A tryptophan on a loop early in the chain was the most distinctive residue of this binding site, which belonged to a cupin domain-containing protein from Actinomycetota. Every structure and every statement about binding here came from computational prediction, not from measurement.

Target sequence: MHVSKADVPPTLPGFAARAVGDLPTLWEGFAKLVGVGLDITAFGVNIMDLPPDYATTPHDESETGQQELYVALRGAGAVVIDGERHRLDGEHLVAVDAGTGRVLSSGPEGLRVLCIGGVPGGVYERPAWTSDA

Starting minibinder: NDYYDTELSEEEIELLIEMAKEFEKIKDDEKKSDDYVANLKFKQLRALFKFGLKMGKGEKSSIKDAKYAKLLIELVKVLNKVAFQY

The predicted pose of the binder on its target:
């Protein structure tokens, strides 16, 4: 898989700054590639824009070993764990250990969620599919 | 409520079968498989997420041909990698 370098603005020495709308995307904007767009090499980070009343596949992070934090940037939804909804909105955060299965879901207003992942005590490496232009 | 409608429409089933046929041709090449998923149209993505949710809830696949249902389960694993590993 390739993410075009033409979609990534040049970085400045010591920092990068981008509007969400300027990030490279997958699936017509459903996924915004934050780590790629800001050249973050210390942890994994993407934004997902879930349409109203939507759910992802069930998944976990056993293969990566990543602990994940979910932060609602706009709208509201839930992280569903063992059939229980754990609210995700501007006032509620959810962290999930790598081996715990979860579904991301959105409410009637949709959900823009920032997803941050890292291996406890580990060194982050960007997924192979994000390299190459 | 966390119950979502996992009933696949006729259009969604047709999309899924087309995706299974395309995936079968490339499934043994990891790069091509990743690129295939990354380049799905949103309508295809939605159908595949719905299929994955249906399977995750333990429901029958609604895909009559067992070969295609099996290929779609494999394709969901590729989707999970691309969508959720960052």

That tryptophan, the target's Trp27, met helices 2, 3 and 4 of the 86-residue binder. Helix 3 also lay across the target's Phe30 and its loop from Tyr54 to Pro58, while the end of helix 4 and the tail reached His59, Trp129 and several strands. Every substitution was made in the binder, and each mutant was compared with the template, the best design up to that point.

The L40E/G52A mutant was predicted to bind much worse than the starting design, which remained the template. Leu40, in a loop, had only grazed the target's Trp27, and Gly52 in helix 3 had brushed its Thr57 and Pro58. The mutant could not be placed reliably. A charge beside the indole or a methyl group in a tight gap may have been responsible.

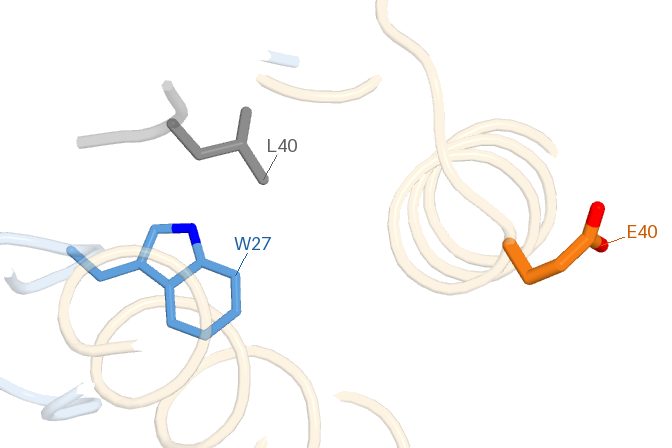
L40E beside the target's Trp27, with the mutant overlaid on the template's pose, the old side chain gray, the new one orange and target residues blue. Throughout, dashed lines are the polar contacts of just the one model drawn; the text counts only contacts that most of the models share.

With D2S/Y86N, predicted affinity rose, and this mutant became the template. Position 2 made no lasting contact either way. The binder's terminal Tyr86 had lain against the target's strands, hydrogen bonding to Glu68 and, through its backbone, to Tyr124. Asn86 covered less surface but kept those bonds and added one to the target's Asn46. Elsewhere, the binder's Gln85 gained the target's Pro127, and its Leu79 lost Trp27. A small amide plausibly suited these polar partners, although neither substitution was tested alone.

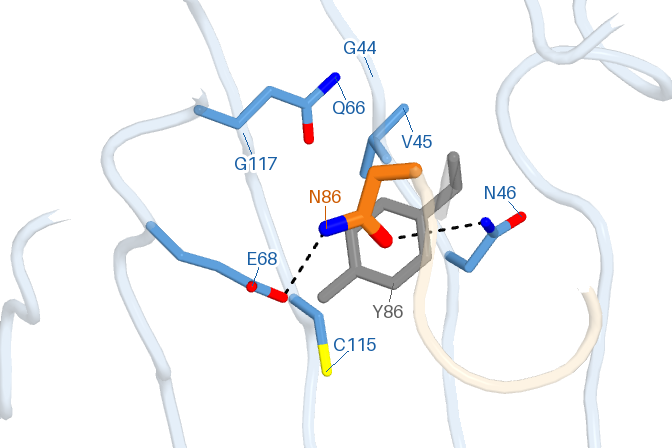
Y86N among the target's Gly44, Asn46, Glu68 and Cys115.

A38K/R46T was predicted to stabilize the complex greatly and was carried forward as the new template. In helix 2, Ala38 had hardly reached the target, whereas the long Lys38 lay against its Leu26 and Trp129 and hydrogen bonded to the Trp129 backbone. In helix 3, Thr46 kept the arginine's contact with the target's Tyr54 and added a hydrogen bond to it. The binder's Phe42 also gained Pro51 and Tyr54, and Leu79 regained Trp27, though Gln85 left Pro127. Both new side chains combined nonpolar contact with a hydrogen bond, so either could have contributed.

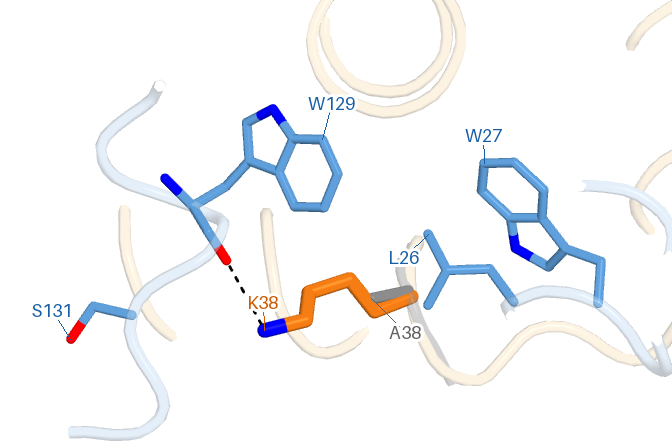
A38K with the target's Leu26, Trp27, Trp129 and Ser131.

Y4F/L53N left predicted affinity about the same, and the template was kept. Near the binder's N terminus, Tyr4 had just skimmed the target's Val80, while Phe4 rested on its Tyr54 and Ala55. In helix 3, Asn53 traded the leucine's contact with the target's Pro58 for a hydrogen bond to the backbone of Thr56. These exchanges brought no net gain.

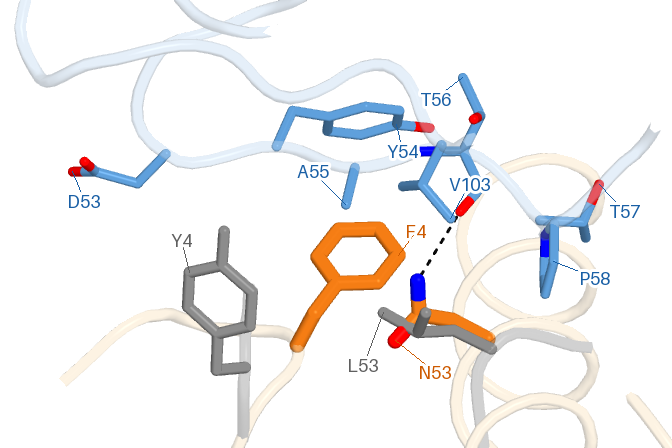
Y4F and L53N near the target's Tyr54, Ala55, Thr56 and Pro58.

The F49I/L53N mutant was predicted to bind worse. Phe49 in helix 3 had spanned the target's Phe30, Tyr54, Thr56 and Thr57, and the shorter isoleucine no longer reached Phe30. Asn53 behaved as it had in the preceding, neutral mutant, so the missing ring at position 49 was the likelier cause.

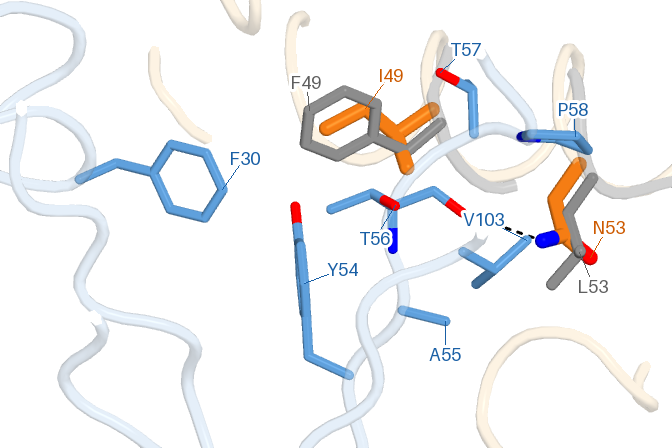
F49I and L53N with the target's Phe30, Tyr54, Thr56, Thr57 and Pro58.

For Y3F/F84L, predicted affinity was far lower. The binder's loop residue 3 moved from the target's Asp53 and Tyr54 to its Val80, Arg85 and Ser105. At the end of helix 4, Phe84 had contacted the target's Met48, Thr56 and His59, and leucine retained only His59. Leucine may have been too small to fill that space, though the change at position 3 could also have mattered.

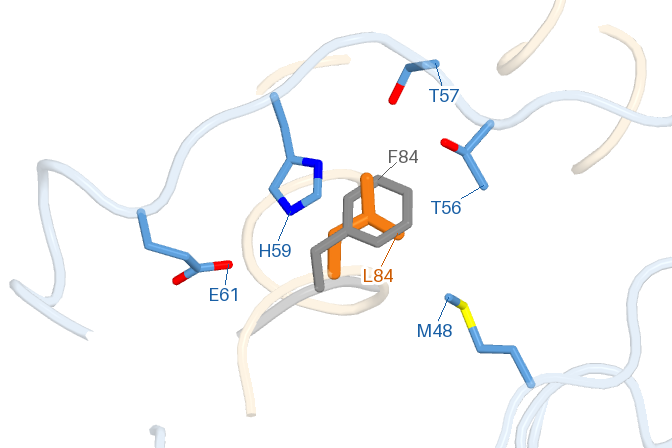
F84L beside the target's Met48, Thr56 and His59.

F42I/F49Q was predicted to destabilize the complex. Phe42 in helix 3 had covered the target's Glu28, Phe30, Pro51 and Tyr54, and isoleucine held only Glu28 and Phe30. Gln49 hydrogen bonded to the target's Tyr54 and the Thr57 backbone but lost Phe30. The new polar bonds apparently did not make up for the missing aromatic surface.

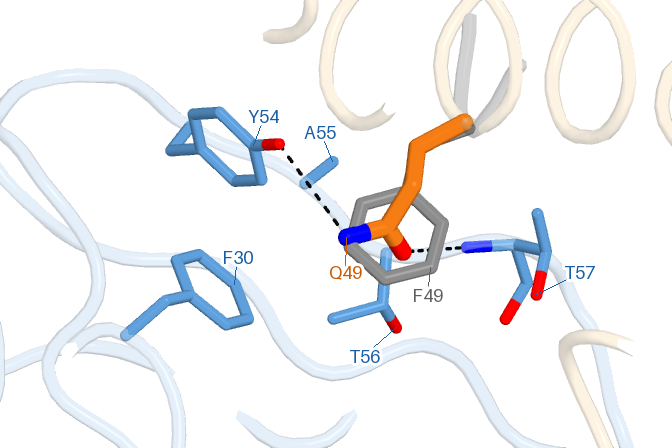
F49Q with the target's Phe30, Tyr54, Thr56 and Thr57.

With F42M/N80S, predicted affinity hardly moved, and the template stayed. Met42 likewise kept only the target's Glu28 and Phe30. In helix 4, Asn80 had hydrogen bonded to the target's Thr57 and the Pro58 backbone and leaned on His59, all of which serine scarcely reached. The binder's Phe84 picked up Thr57. Neither the ring at 42 nor the bonds from 80 therefore seemed essential.

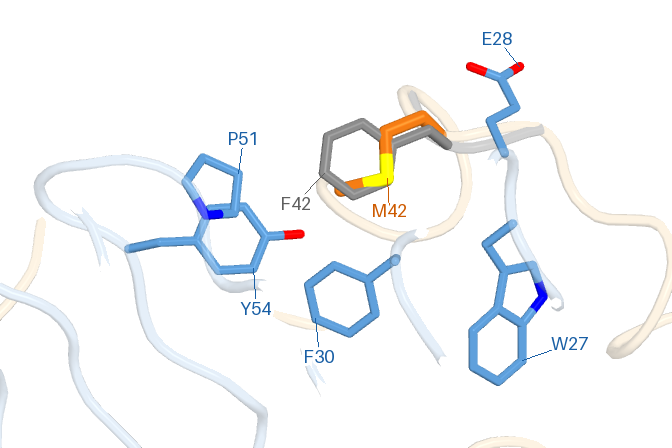
F42M near the target's Glu28, Phe30, Pro51 and Tyr54.

Predicted affinity fell with F42I/L53Y. This time Ile42 touched the target's Trp27 and Glu28, giving up Phe30 as well as Pro51 and Tyr54, while the bulky Tyr53 left the target's Pro58 for Val103. Both mutants carrying Ile42 had lost ground, hinting that a beta-branched side chain fitted less well than flexible methionine, but each had a second substitution.

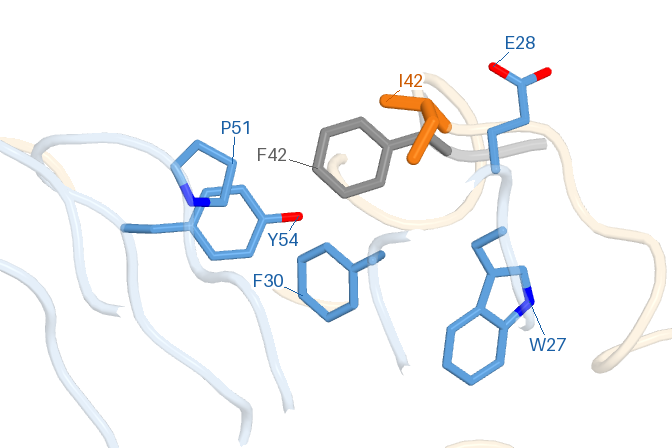
F42I near the target's Trp27, Glu28, Phe30 and Pro51.

The F42M/F84I mutant was predicted to bind far worse. Met42 lay on the target's Trp27, Glu28 and Phe30, while Ile84, like leucine before it, kept only His59. The binder shifted, and its Asp34 and Lys38 came away from the target's Trp129. Because F42M had been tolerated earlier, the loss of the Phe84 ring was the probable cause.

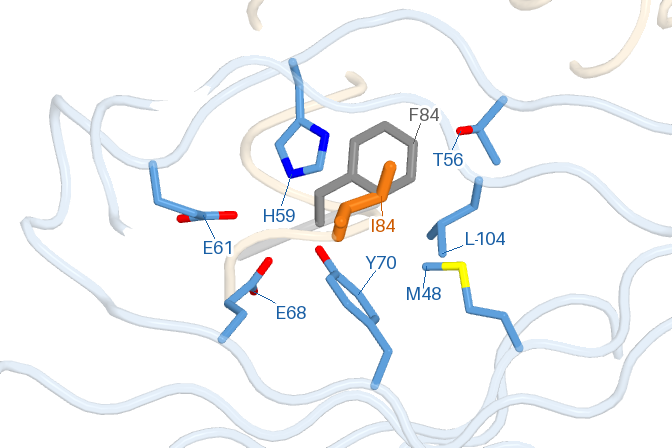
F84I with the target's Met48, Thr56, His59 and Glu61.

F42L/A83R lowered predicted affinity sharply. Leu42 kept the target's Glu28 and Phe30, as the tolerated methionine had. In helix 4, Ala83 had sat against the target's Trp27, and arginine extended further, touching Thr56 and hydrogen bonding to Thr57. Meanwhile the binder's Phe84 lost Thr56, and Asp34 and Lys38 no longer rested on Trp129. The large, charged arginine may have crowded its neighbors, although leucine could not be cleared of blame.

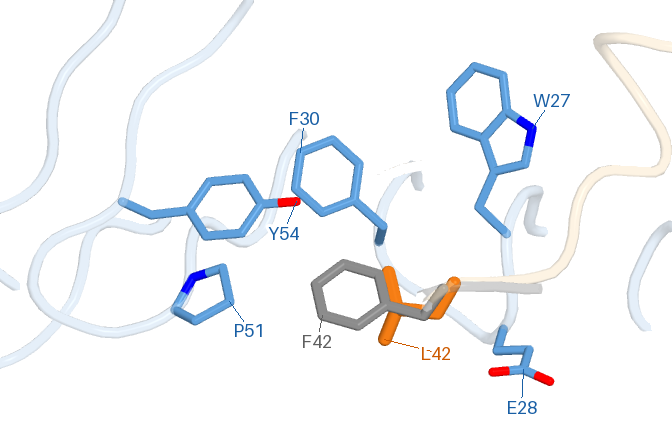
F42L beside the target's Glu28, Phe30, Pro51 and Tyr54.

L48F/L53Q was predicted to bind about as well as the template and did not replace it. Position 48 in helix 3 went from brushing the target's Thr57 to having no steady partner. Gln53 stayed on the target's Pro58 and hydrogen bonded to the backbone of Ala55 and Thr56. Gains at the binder's residues 84 to 86 came with losses at Leu79 and Asn80, and the two may have canceled out.

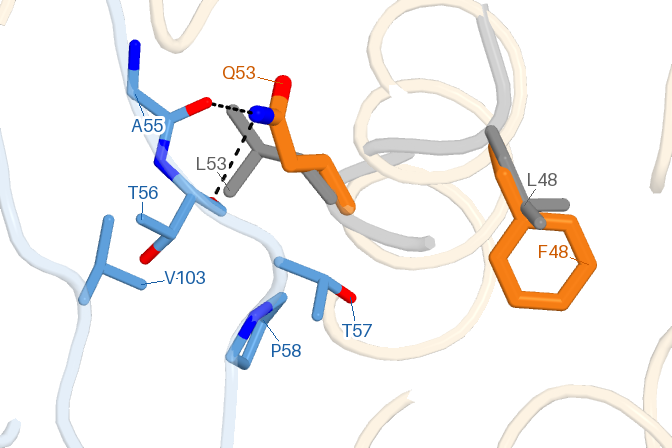
L48F and L53Q near the target's Ala55, Thr56, Thr57 and Pro58.

For L40M/L53N, predicted affinity was essentially unchanged, and the template again stood. Met40, like leucine, only skirted the target's Trp27, and Asn53 once more exchanged Pro58 for a bond to the Thr56 backbone. Position 53 seemed about equally well served by a nonpolar contact or by an amide reaching the target's main chain.

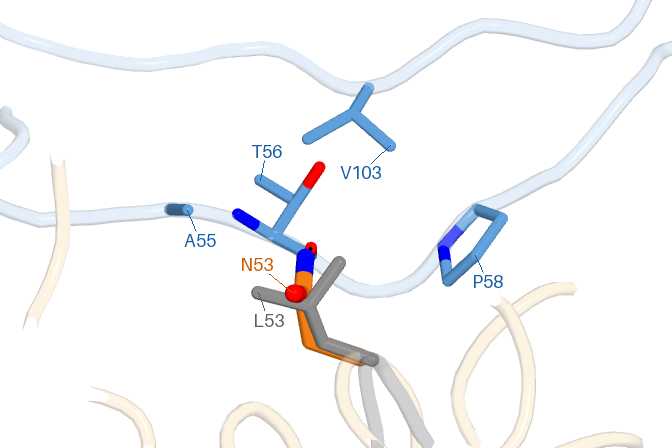
L53N with the target's Ala55, Thr56 and Pro58.

S2Q/K31F was predicted neither to stabilize nor to destabilize the complex appreciably, and it was not adopted. Ser2 had grazed the target's Asp53, whereas Gln2 made a backbone hydrogen bond to its Arg85. In helix 2, Lys31 had touched and hydrogen bonded to the target's terminal Ala133, and phenylalanine made no lasting contact. That link to a chain end may have been worth little, or been offset by small gains, including new contacts from the binder's Tyr4 and Phe42.

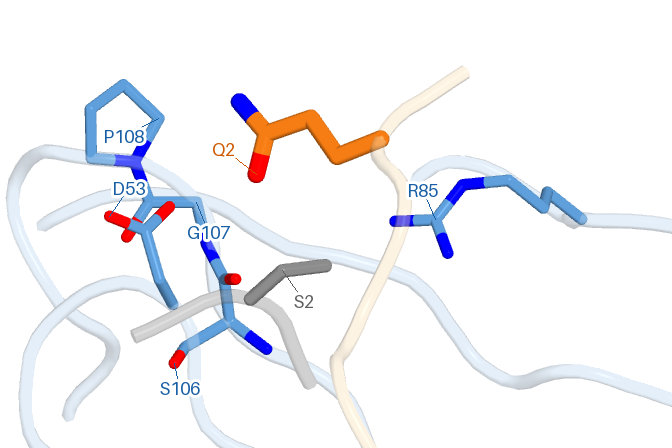
S2Q near the target's Asp53, Arg85 and Ser106, with the template overlaid on the mutant's pose.

The G56N/F84Q mutant was predicted to bind much worse. The binder's Gly56, in helix 3, had lain just within reach of the target's Pro58, and Phe84 had occupied the space by Met48, Thr56 and His59. No dependable pose emerged, so new contacts could not be assigned. The result fitted a need for the ring at 84, though adding a side chain at 56 may also have hurt.

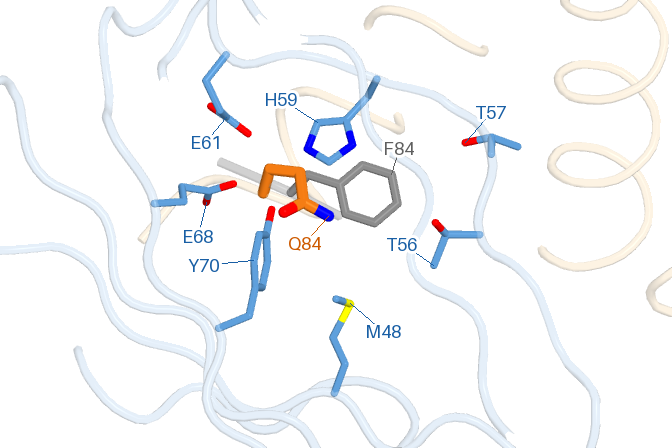
F84Q among the target's Met48, Thr56, His59 and Glu68.

With N80Q/N86F, predicted affinity stayed level, and the template was retained. Gln80 kept the target's Pro58 and His59 but lost the bond to Thr57. Phe86 gave up the hydrogen bonds to the target's Asn46 and Glu68, lay against its Gly44, Val45, Asn46 and Cys115, and preserved the backbone bond to Tyr124. Broader packing, with small gains elsewhere, may have compensated, so a polar side chain at 86 did not appear obligatory.

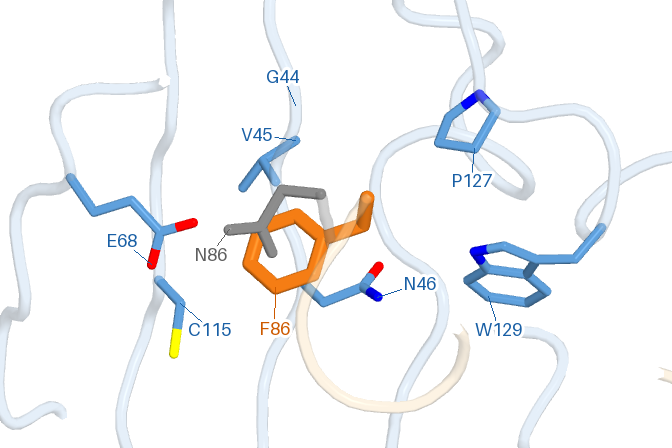
N86F with the target's Gly44, Val45, Asn46, Glu68 and Cys115.

Y4F/F49T gave a lower predicted affinity. Phe4 rested on the target's Tyr54 and Ala55, as it had in an earlier neutral mutant. The small Thr49 kept the target's Thr56 and Thr57 but reached neither Phe30 nor Tyr54, although the binder's Leu53 gained Thr56. Isoleucine, glutamine and threonine at 49 had all lost Phe30, suggesting that this aromatic pairing mattered.

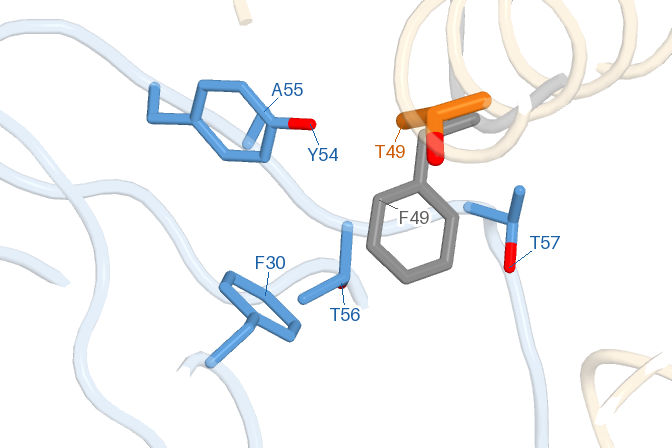
F49T near the target's Phe30, Tyr54, Thr56 and Thr57.

V37P/F42D was predicted to destabilize the complex severely, and the binder could not be positioned with confidence. Val37 in helix 2 had made a backbone hydrogen bond to the target's Trp27, and proline could have distorted that helix. Aspartate at 42 would have put a negative charge beside the target's Glu28 and the nonpolar Phe30. Either might have been enough.

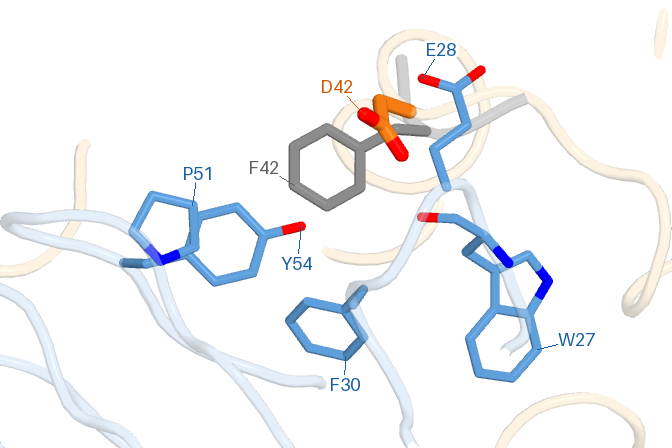
F42D by the target's Glu28, Phe30 and Pro51, with the mutant overlaid on the template's pose.

With L79E/F84N, predicted affinity fell steeply, and no trustworthy pose was obtained. In helix 4, Leu79 had rested on the target's Trp27 and Phe84 on its Met48, Thr56 and His59. Replacing both with polar side chains probably removed much of that helix's hydrophobic hold.

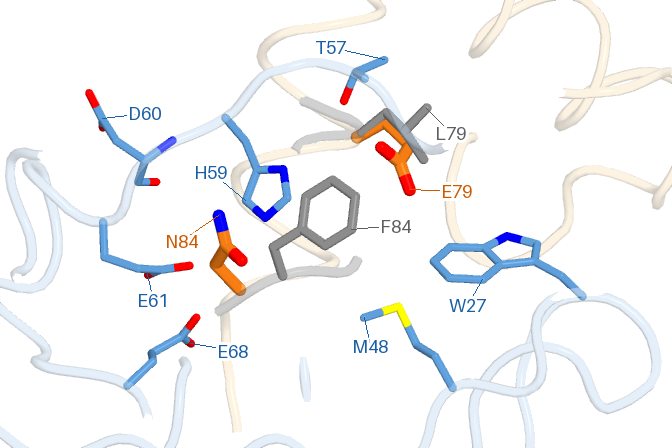
L79E and F84N near the target's Trp27, Met48 and His59, with the mutant overlaid on the template's pose.

The best design overall was the template carrying D2S/A38K/R46T/Y86N. It was predicted to bind far better than the starting design, with a confidently modelled interface.

Final sequence: NSYYDTELSEEEIELLIEMAKEFEKIKDDEKKSDDYVKNLKFKQLTALFKFGLKMGKGEKSSIKDAKYAKLLIELVKVLNKVAFQN

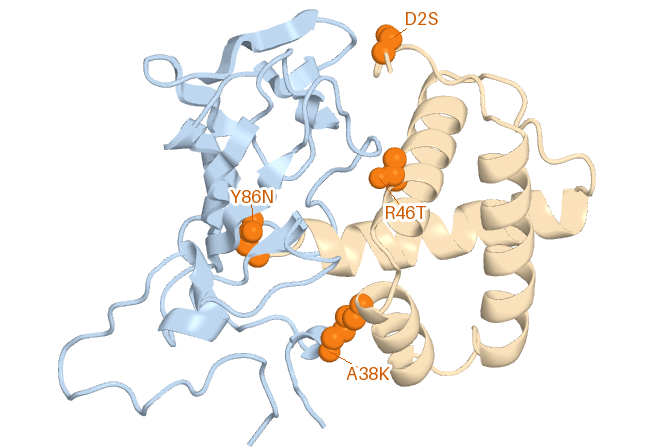
The whole final complex, with the target pale blue, the binder pale orange and the side chains that differ from the start shown as orange spheres.

Against this target, the predictions favored phenylalanine at binder position 84, against the target's Met48, Thr56 and His59, and at position 49, reaching its Phe30 and Tyr54. Every mutant that replaced the first was predicted to bind far worse, and every one that replaced the second worse, though always alongside another substitution. Position 42 was best kept as phenylalanine or methionine over the target's Phe30, and the binder's nonpolar Leu45, Leu79, Val82 and Ala83 surrounded the target's Trp27.

Around this core, the predictions favored Lys38 reaching the target's Trp129 together with Thr46 bonding to its Tyr54. Position 86 took asparagine or phenylalanine, each keeping the backbone bond to the target's Tyr124. Position 53 accepted leucine, asparagine or glutamine, and positions 2, 4, 31, 48 and 80 also tolerated change, but extra contacts there brought no clear predicted gain.

The changes to avoid, on the evidence of these paired substitutions, were smaller or polar side chains at 49 and 84, isoleucine at 42, acidic residues at 40, 42 and 79, arginine at 83, proline at 37, and possibly added bulk at Gly52 and Gly56.